The target was a P27 family phage terminase small subunit from Bacillaceae: MKAPEHFDETAIRYFDYVVEELEKIGKLDPTNQIIIERLSFNLATIEACERELFQDGYTVMGPHGKKEHPSVSTAMKSQAKIIESFKLLGLDAAQRFKEEQAKPEDVSDDPLLKLLGRV

The starting design was a 94-residue minibinder: SRKFRIGFSFELEIAKPEDALYPAEKILDNLPEDIEVLGAFDKPFEDPDALLVLRSRKGKSRVYRDGRLVVKEAPSPGEAFLAVFRISLILSQQ

Structure prediction before any mutation:
């Protein structure tokens, strides 16, 4: 499975890493190429937004005064897409653990209270 | 730190509230050698609400009693994602 040739170096690095790790655990499915592409593209996008925000700050001067830098909204949208892609790849462990686990401790307040130092 | 404000943290629900003990134990039992345990539920570290605090080169991962896996203090948002991804791979295996 190969990244699209138009991807920049950062997006290719994320793509190849995700492919390699999914292949190692036997979860690489060729039909997921588009989802892996979206995941790696959005990872590269959020890194670019971070660089711009460190350089420019969180506000820019518009015609009517300061406004939010456009990269803030773009980064937030990219993060949401990363989470969606992650779930579409079947890496949502919460459902799997629910199916495999008896639940007496999921309602146990005592262990959590002990961890908080209340007992 | 404020350098993590946009996407340096990454969070995923890995269990329903009150279900987090079993995933936390599975993570502990199957940790890769390059991940350090900074705190566990009987020896907390920095955050008394965290059942686990783990450190790798990609940042710190925290498992909370409400079932959240949270990565903070990653060097970049992508590194935060990769840290979550590694933990999710552990939880995806038998």
């Amino acid at each position: 499975m190969k990244a699209p040739e138009h991807f920049d170096e950062t997006a290719i690095r994320y793509f190849d890493y995700v492919v390699e790790e999914l292949e190692k655990i036997g979860k690489l499915d060729p039909t997921n190429q588009i989802i892996i592409e979206r995941l790696s593209f959005n990872l590269a996008t959020i890194e670019a937004c971070e660089r711009e925000l460190f350089q420019d700050g969180y506000t820019v001067m518009g015609p009517h005064g300061k406004k939010e830098h456009p990269s803030v909204s773009t980064a937030m949208k990219s993060q949401a897409k990363i989470i969606e892609s992650f779930k579409l790849l079947g890496l949502d462990a919460a459902q799997r653990f629910k199916e495999e686990q008896a639940k007496p401790e999921d309602v146990s307040d005592d262990p959590l209270l002990k961890l908080l130092g209340r007992v | 730190s404020r350098k993590f404000r946009i996407g340096f943290s990454f969070e995923l629900e890995i269990a329903k509230p009150e279900d987090a003990l079993y995933p936390a134990e599975k993570i502990l039992d199957n940790l890769p050698e390059d991940i350090e345990v900074l705190g566990a539920f009987d020896k907390p570290f920095e955050d008394p609400d965290a059942l686990l605090v783990l450190r790798s080169r990609k940042g710190k991962s925290r498992v909370y009693r409400d079932g959240r896996l949270v990565v903070k203090e990653a060097p970049s948002p992508g590194e935060a994602f990769l840290a979550v991804f590694r933990i999710s791979l552990i939880l995806s295996q038998q």

The site was largely helical. The binder's second helix lay across a hydrophobic surface that included target Y17, L43, I82, F86 and L91, bordered by acidic E21 and E50, while its first helix rested against target F97. Nothing was assayed, and all structures and effects on binding were computed predictions.

## Trial 1: P23I

Binder P23, in the first helix, touched target F97. For the P23I variant, predicted binding was about the same. Isoleucine met the same ring in an adjusted pose, suggesting that either nonpolar side chain sufficed. Proline was retained.

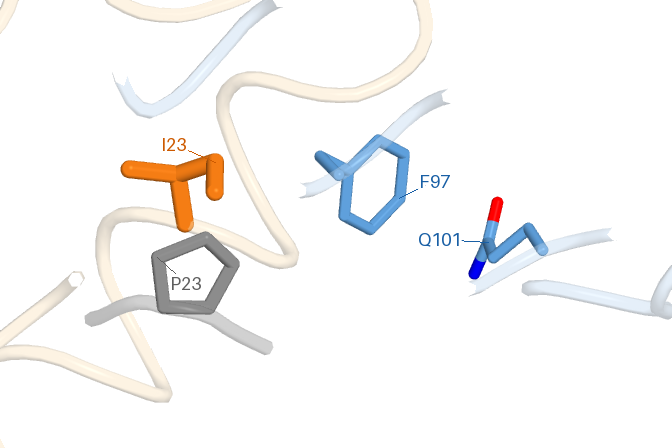
P23I beside target F97 and Q101, with the old side chain gray, the new one orange and target residues blue. Each close-up shows one of several predicted models, with close polar atoms joined by dashes; the text counts only contacts that most of the models share.

## Trial 2: D19N

Binder loop residue D19 grazed target K98, Q101 and K103. In the D19N variant, the modelled hold on the target was essentially unchanged. Asparagine made no lasting contact, implying that the negative charge had contributed little, and it was not adopted.

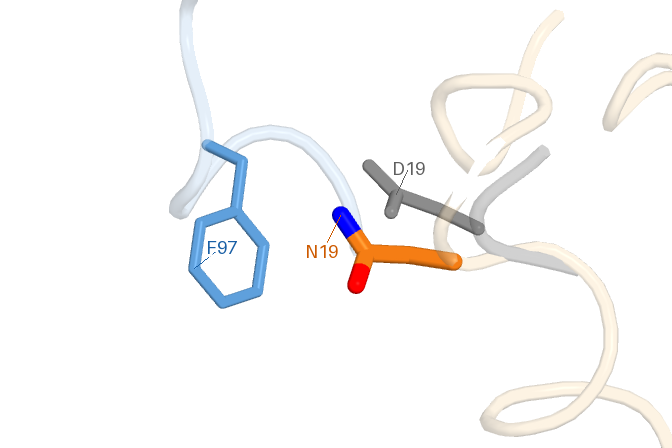
D19N near target F97, with the old binder laid onto the new pose.

## Trial 3: D19S

Serine next replaced the same lightly engaged aspartate. With D19S in place, the binder was expected to bind about equally well. Serine also found no steady partner, so a smaller polar residue seemed tolerated. Aspartate stayed.

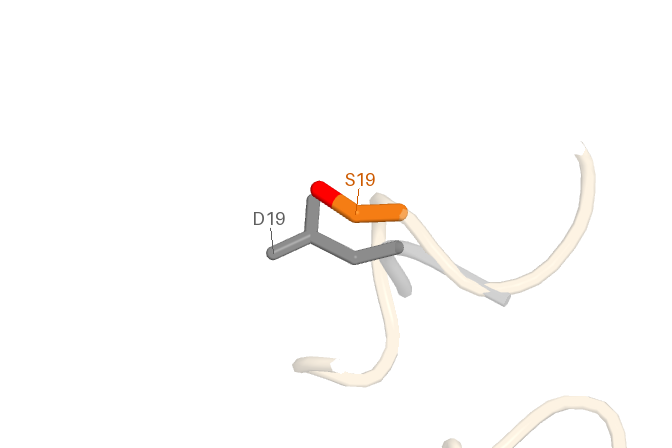
D19S, with the old binder superimposed on the new pose and no target residue close enough to draw.

## Trial 4: S88F

Binder S88, in the second helix, lay against target F86 and L91. With S88F, affinity was predicted to increase. The binder repositioned, placing phenylalanine against target L91, where a large nonpolar ring probably covered the hydrophobic surface better than a small hydroxyl-bearing side chain. S88F was carried forward.

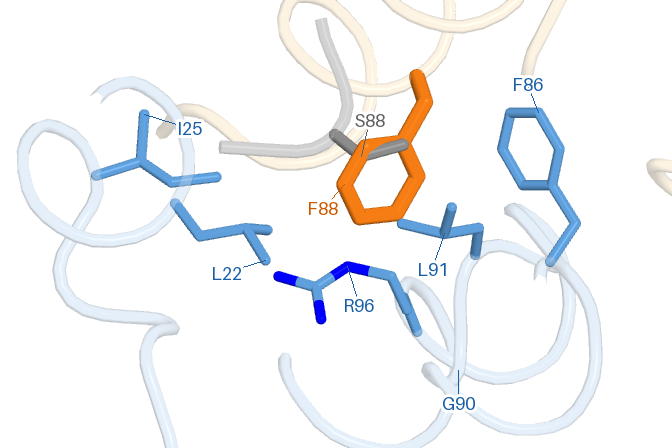
S88F among target L22, I25, F86 and L91.

## Trial 5: G78L

Binder G78, early in the second helix, scarcely reached target Y14, L43 and E47. The G78L complex was computed to be about as tight as that of the best design so far. Leucine contacted target Y14 and E47, with a backbone hydrogen bond to E50, but neighbouring binder residues lost packing, perhaps cancelling the gain. Glycine was kept.

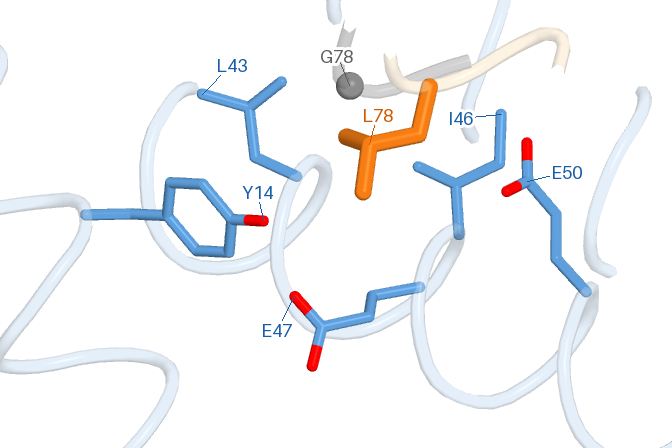
G78L near target Y14, E47 and E50.

## Trial 6: F88Y

Binder F88 rested on target L91. For the F88Y variant, predicted binding was worse, and no reliable pose emerged. The added hydroxyl may have been costly to bury in nonpolar surroundings, and phenylalanine remained.

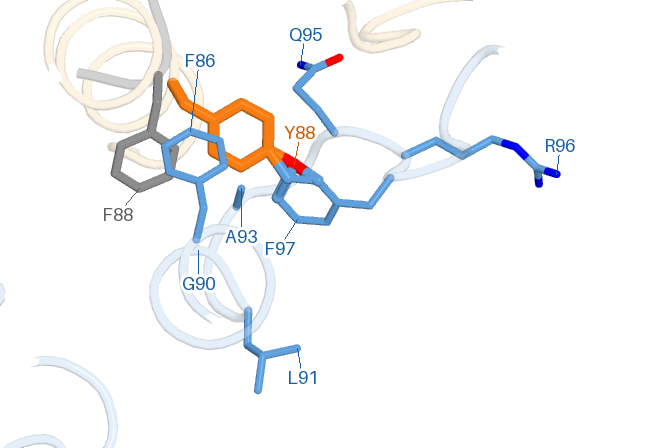
F88Y with target F86, G90, L91 and A93.

## Trial 7: L91H

The binder's own L91, late in the second helix, brushed target A93 and E100. In the L91H variant, the modelled hold was weaker, and the binder could not be placed with confidence. Leucine was retained, although its light contacts did not explain the loss.

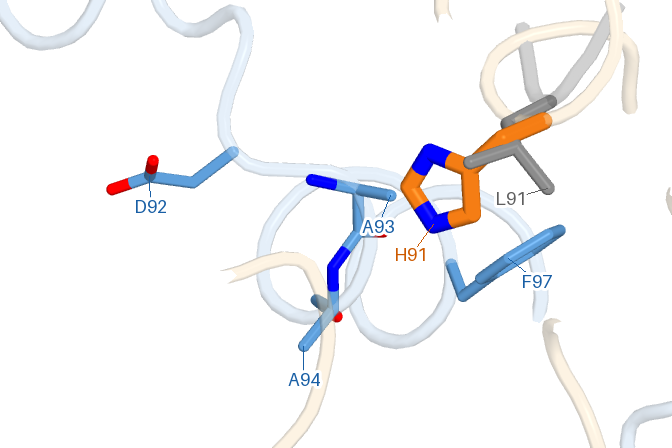
L91H laid onto the earlier pose, near target D92, A93, A94 and F97.

## Trial 8: L89Y

Binder L89, in the second helix, sat against target E21 and I25. With L89Y in place, binding was expected to be far worse. No dependable arrangement was found, but the long, rigid ring plausibly crowded a space suited to leucine. The substitution was discarded.

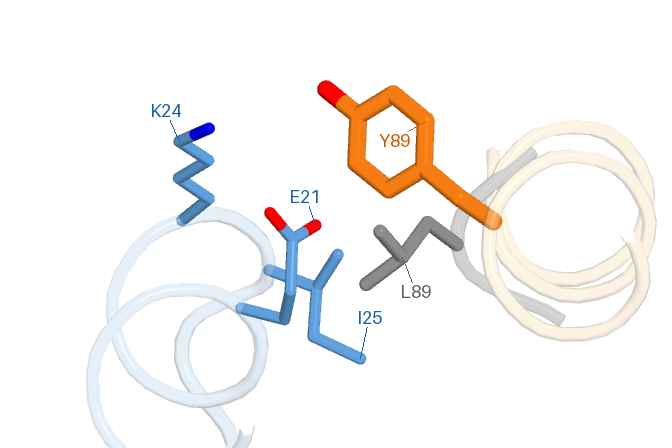
L89Y beside target E21, K24 and I25.

## Trial 9: F88V

Valine replaced binder F88, the ring contacting target L91. With F88V, affinity was predicted to decrease. Valine still reached target F86 and L91 as the binder resettled, but probably buried less surface. Phenylalanine stayed, apparently offering both the size and the nonpolar character this position needed.

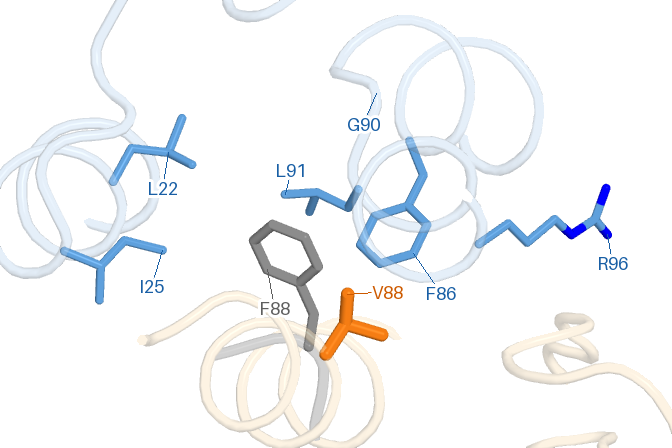
F88V among target L22, I25, F86 and L91.

## Trial 10: L91V

Binder L91 lay at the fringe of target A93 and E100. The L91V complex was computed to be less tight than that of the best design so far, with uncertain geometry. Both valine and histidine favor helices less than leucine does, so the retained leucine may have mattered by supporting the second helix.

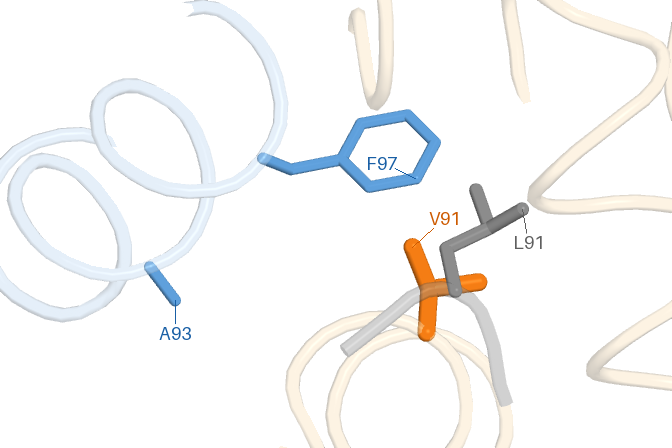
L91V near target A93 and F97.

## Trial 11: P77A

Binder P77, at the start of the second helix, contacted target I46. For the P77A variant, predicted binding was better. Alanine kept that contact and added a backbone hydrogen bond to target E50, plausibly through the amide hydrogen that proline lacks. In the altered pose, binder R5 and I6 also formed backbone hydrogen bonds to target Y58. P77A was carried forward with S88F.

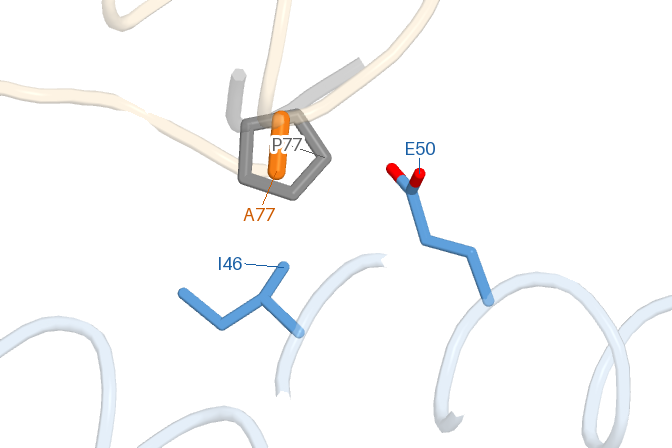
P77A beside target I46 and E50.

## Trial 12: D19W

Binder D19 now only skimmed target K98. In the D19W variant, the modelled hold was far weaker, and no convincing pose was obtained. Since asparagine and serine had been tolerated earlier, tryptophan's bulk was a likelier cause than the lost charge. It was not kept.

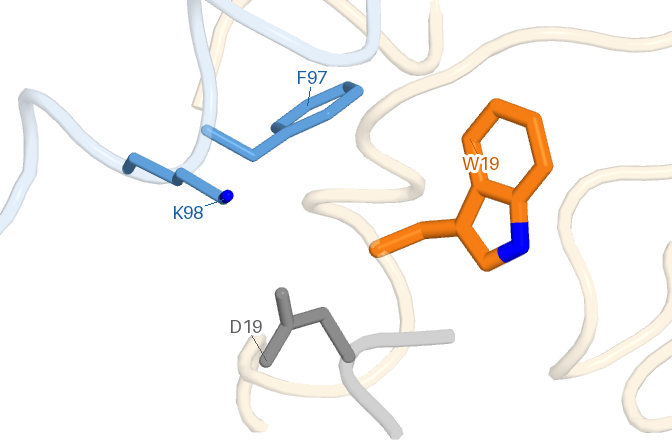
D19W laid onto the earlier pose, beside target F97 and K98.

## Trial 13: I6Y

Binder loop residue I6 contacted target L53, Y58 and V72, with a backbone hydrogen bond to Y58. With I6Y in place, expected binding was about the same. Tyrosine only grazed target Y58, but binder R5 settled against that ring, perhaps compensating. Isoleucine remained.

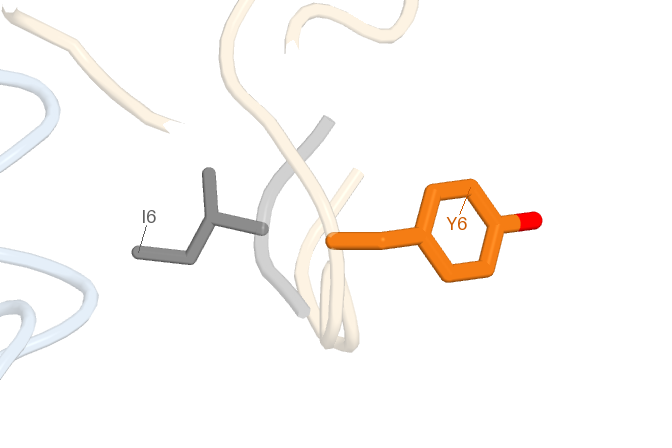
I6Y, with the old binder overlaid on the new pose and no target residue within drawing range.

## Trial 14: V84M

Binder V84, midway along the second helix, met target F86. With V84M, affinity was predicted to stay roughly level. Methionine made only marginal contact there, while the binder traded hydrogen bonding to target Y58 for bonding to E47, possibly an even exchange. Valine was kept.

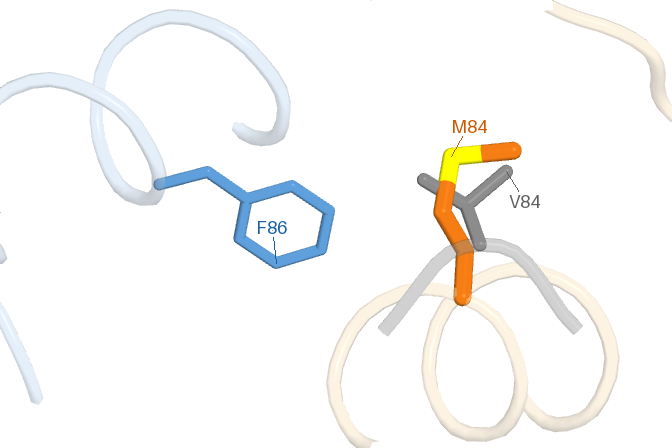
V84M beside target F86.

## Trial 15: F10L

Binder F10, in the first strand, lay against target Q79, I82 and I83. The F10L complex was computed to be far tighter than that of the best design so far. Leucine itself had no steady target contact. Instead, the binder moved, giving up contacts with target Y58 while binder K58 reached target Y17 and binder S76 hydrogen-bonded to target E47. Removing the ring may have let the second helix seat better. F10L joined the retained substitutions.

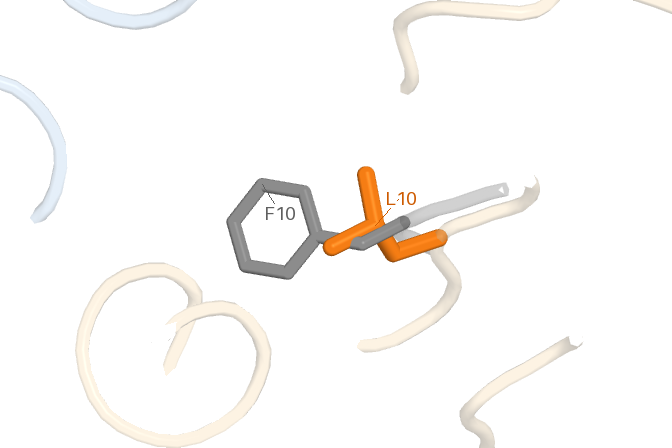
F10L, with the old binder laid onto the new pose and no target residue near enough to show.

## Trial 16: K58N

Binder loop residue K58 leaned on target Y17. For the K58N variant, predicted binding hardly differed. Asparagine hydrogen-bonded to the same tyrosine, apparently replacing packing with a polar contact of similar worth. Lysine stayed.

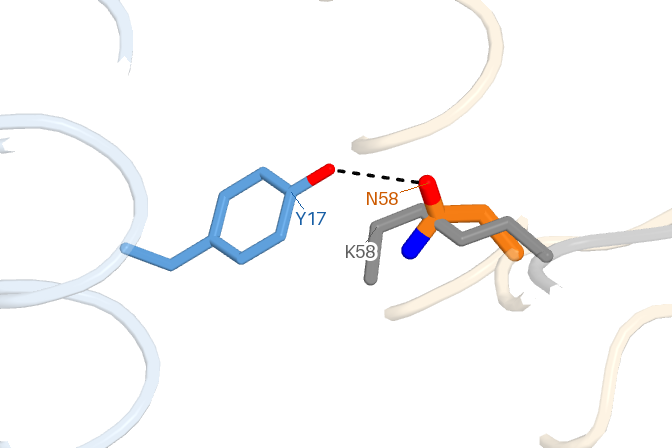
K58N beside target Y17.

## Trial 17: Y22A

Binder Y22, in the first helix, touched target F97 and hydrogen-bonded to target E100. In the Y22A variant, the modelled hold was about unchanged. Alanine kept neither interaction, so they were probably dispensable or offset by a new backbone hydrogen bond between binder E79 and target Y14. Tyrosine was retained.

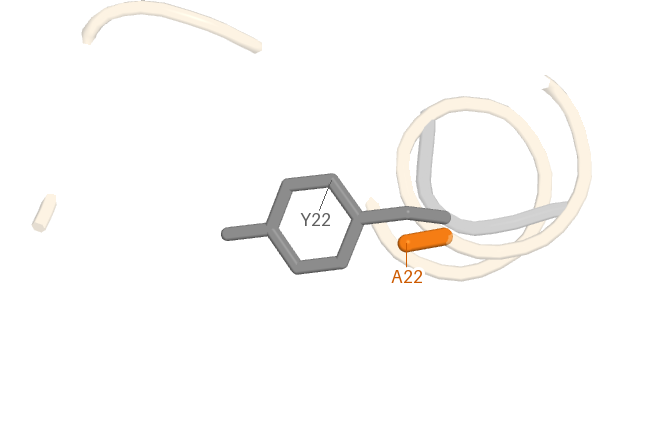
Y22A, with the old binder superimposed on the new pose and no target residue close enough to draw.

## Trial 18: F85V

Binder F85, in the second helix, nestled among target Y17, V18, E21, L22, F86 and L91. With F85V in place, binding was expected to be far worse, and the complex had no trustworthy pose. Valine was probably too short to fill this largely hydrophobic pocket, and was rejected.

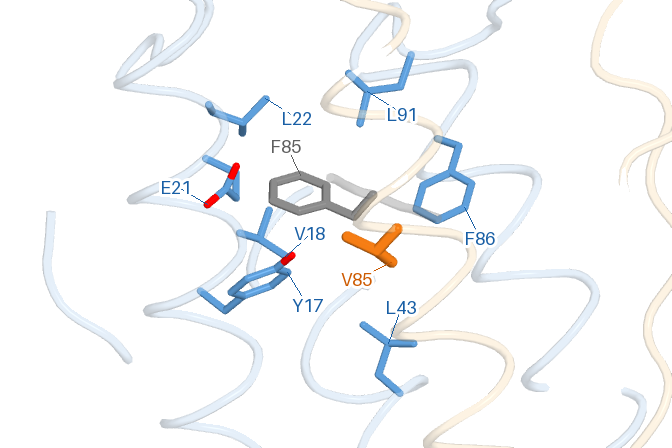
F85V among target Y17, V18, E21, L22, F86 and L91.

## Trial 19: F81V

Binder F81, one helical turn earlier, spanned target L43, Q79, I82, I83 and F86. With F81V, affinity was predicted to decrease. Valine reached only target Q79 and I82, and the displaced binder lost its K58 contact with target Y17 and its S76 bond to target E47. Gains at binder L10, L12 and I14 apparently failed to compensate, so phenylalanine remained.

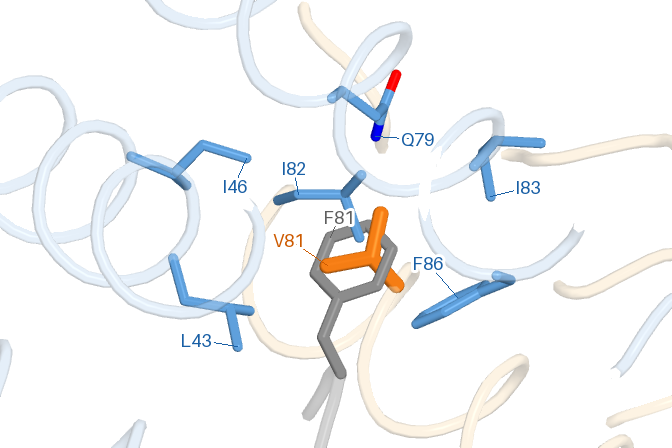
F81V among target L43, Q79, I82, I83 and F86.

## The final design and the target's preferences

The best design overall, predicted to bind far better than the start, was F10L+P77A+S88F: SRKFRIGFSLELEIAKPEDALYPAEKILDNLPEDIEVLGAFDKPFEDPDALLVLRSRKGKSRVYRDGRLVVKEAPSAGEAFLAVFRIFLILSQQ

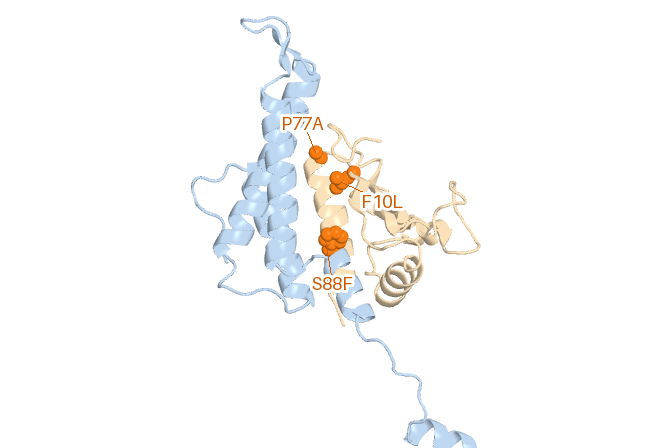
The final complex, with the target pale blue, the binder pale orange and side chains that differ from the start as orange spheres.

The predictions favored an interface carried by the binder's second helix, with phenylalanines at 81, 85 and 88 covering the hydrophobic surface around target F86, and leucines at binder 89 and 91. Alanine was preferred to proline at binder 77, where the backbone could bond to target E50. Leucine was preferred to phenylalanine at binder 10, probably for the seating it allowed. Modelled polar contacts flanked this core, including binder S76 with target E47 and a salt bridge from binder R86 to target E21, although neither position was varied.

The predictions disfavored shrinking any of those helical phenylalanines to valine, especially binder F85. They also disfavored tyrosine at binder 88 or 89, histidine or valine at 91, and tryptophan at 19. The substitutions tried at binder 6, 22, 23, 58, 78 and 84 made little predicted difference, suggesting that a well-fitted hydrophobic core mattered more than extra contacts around it.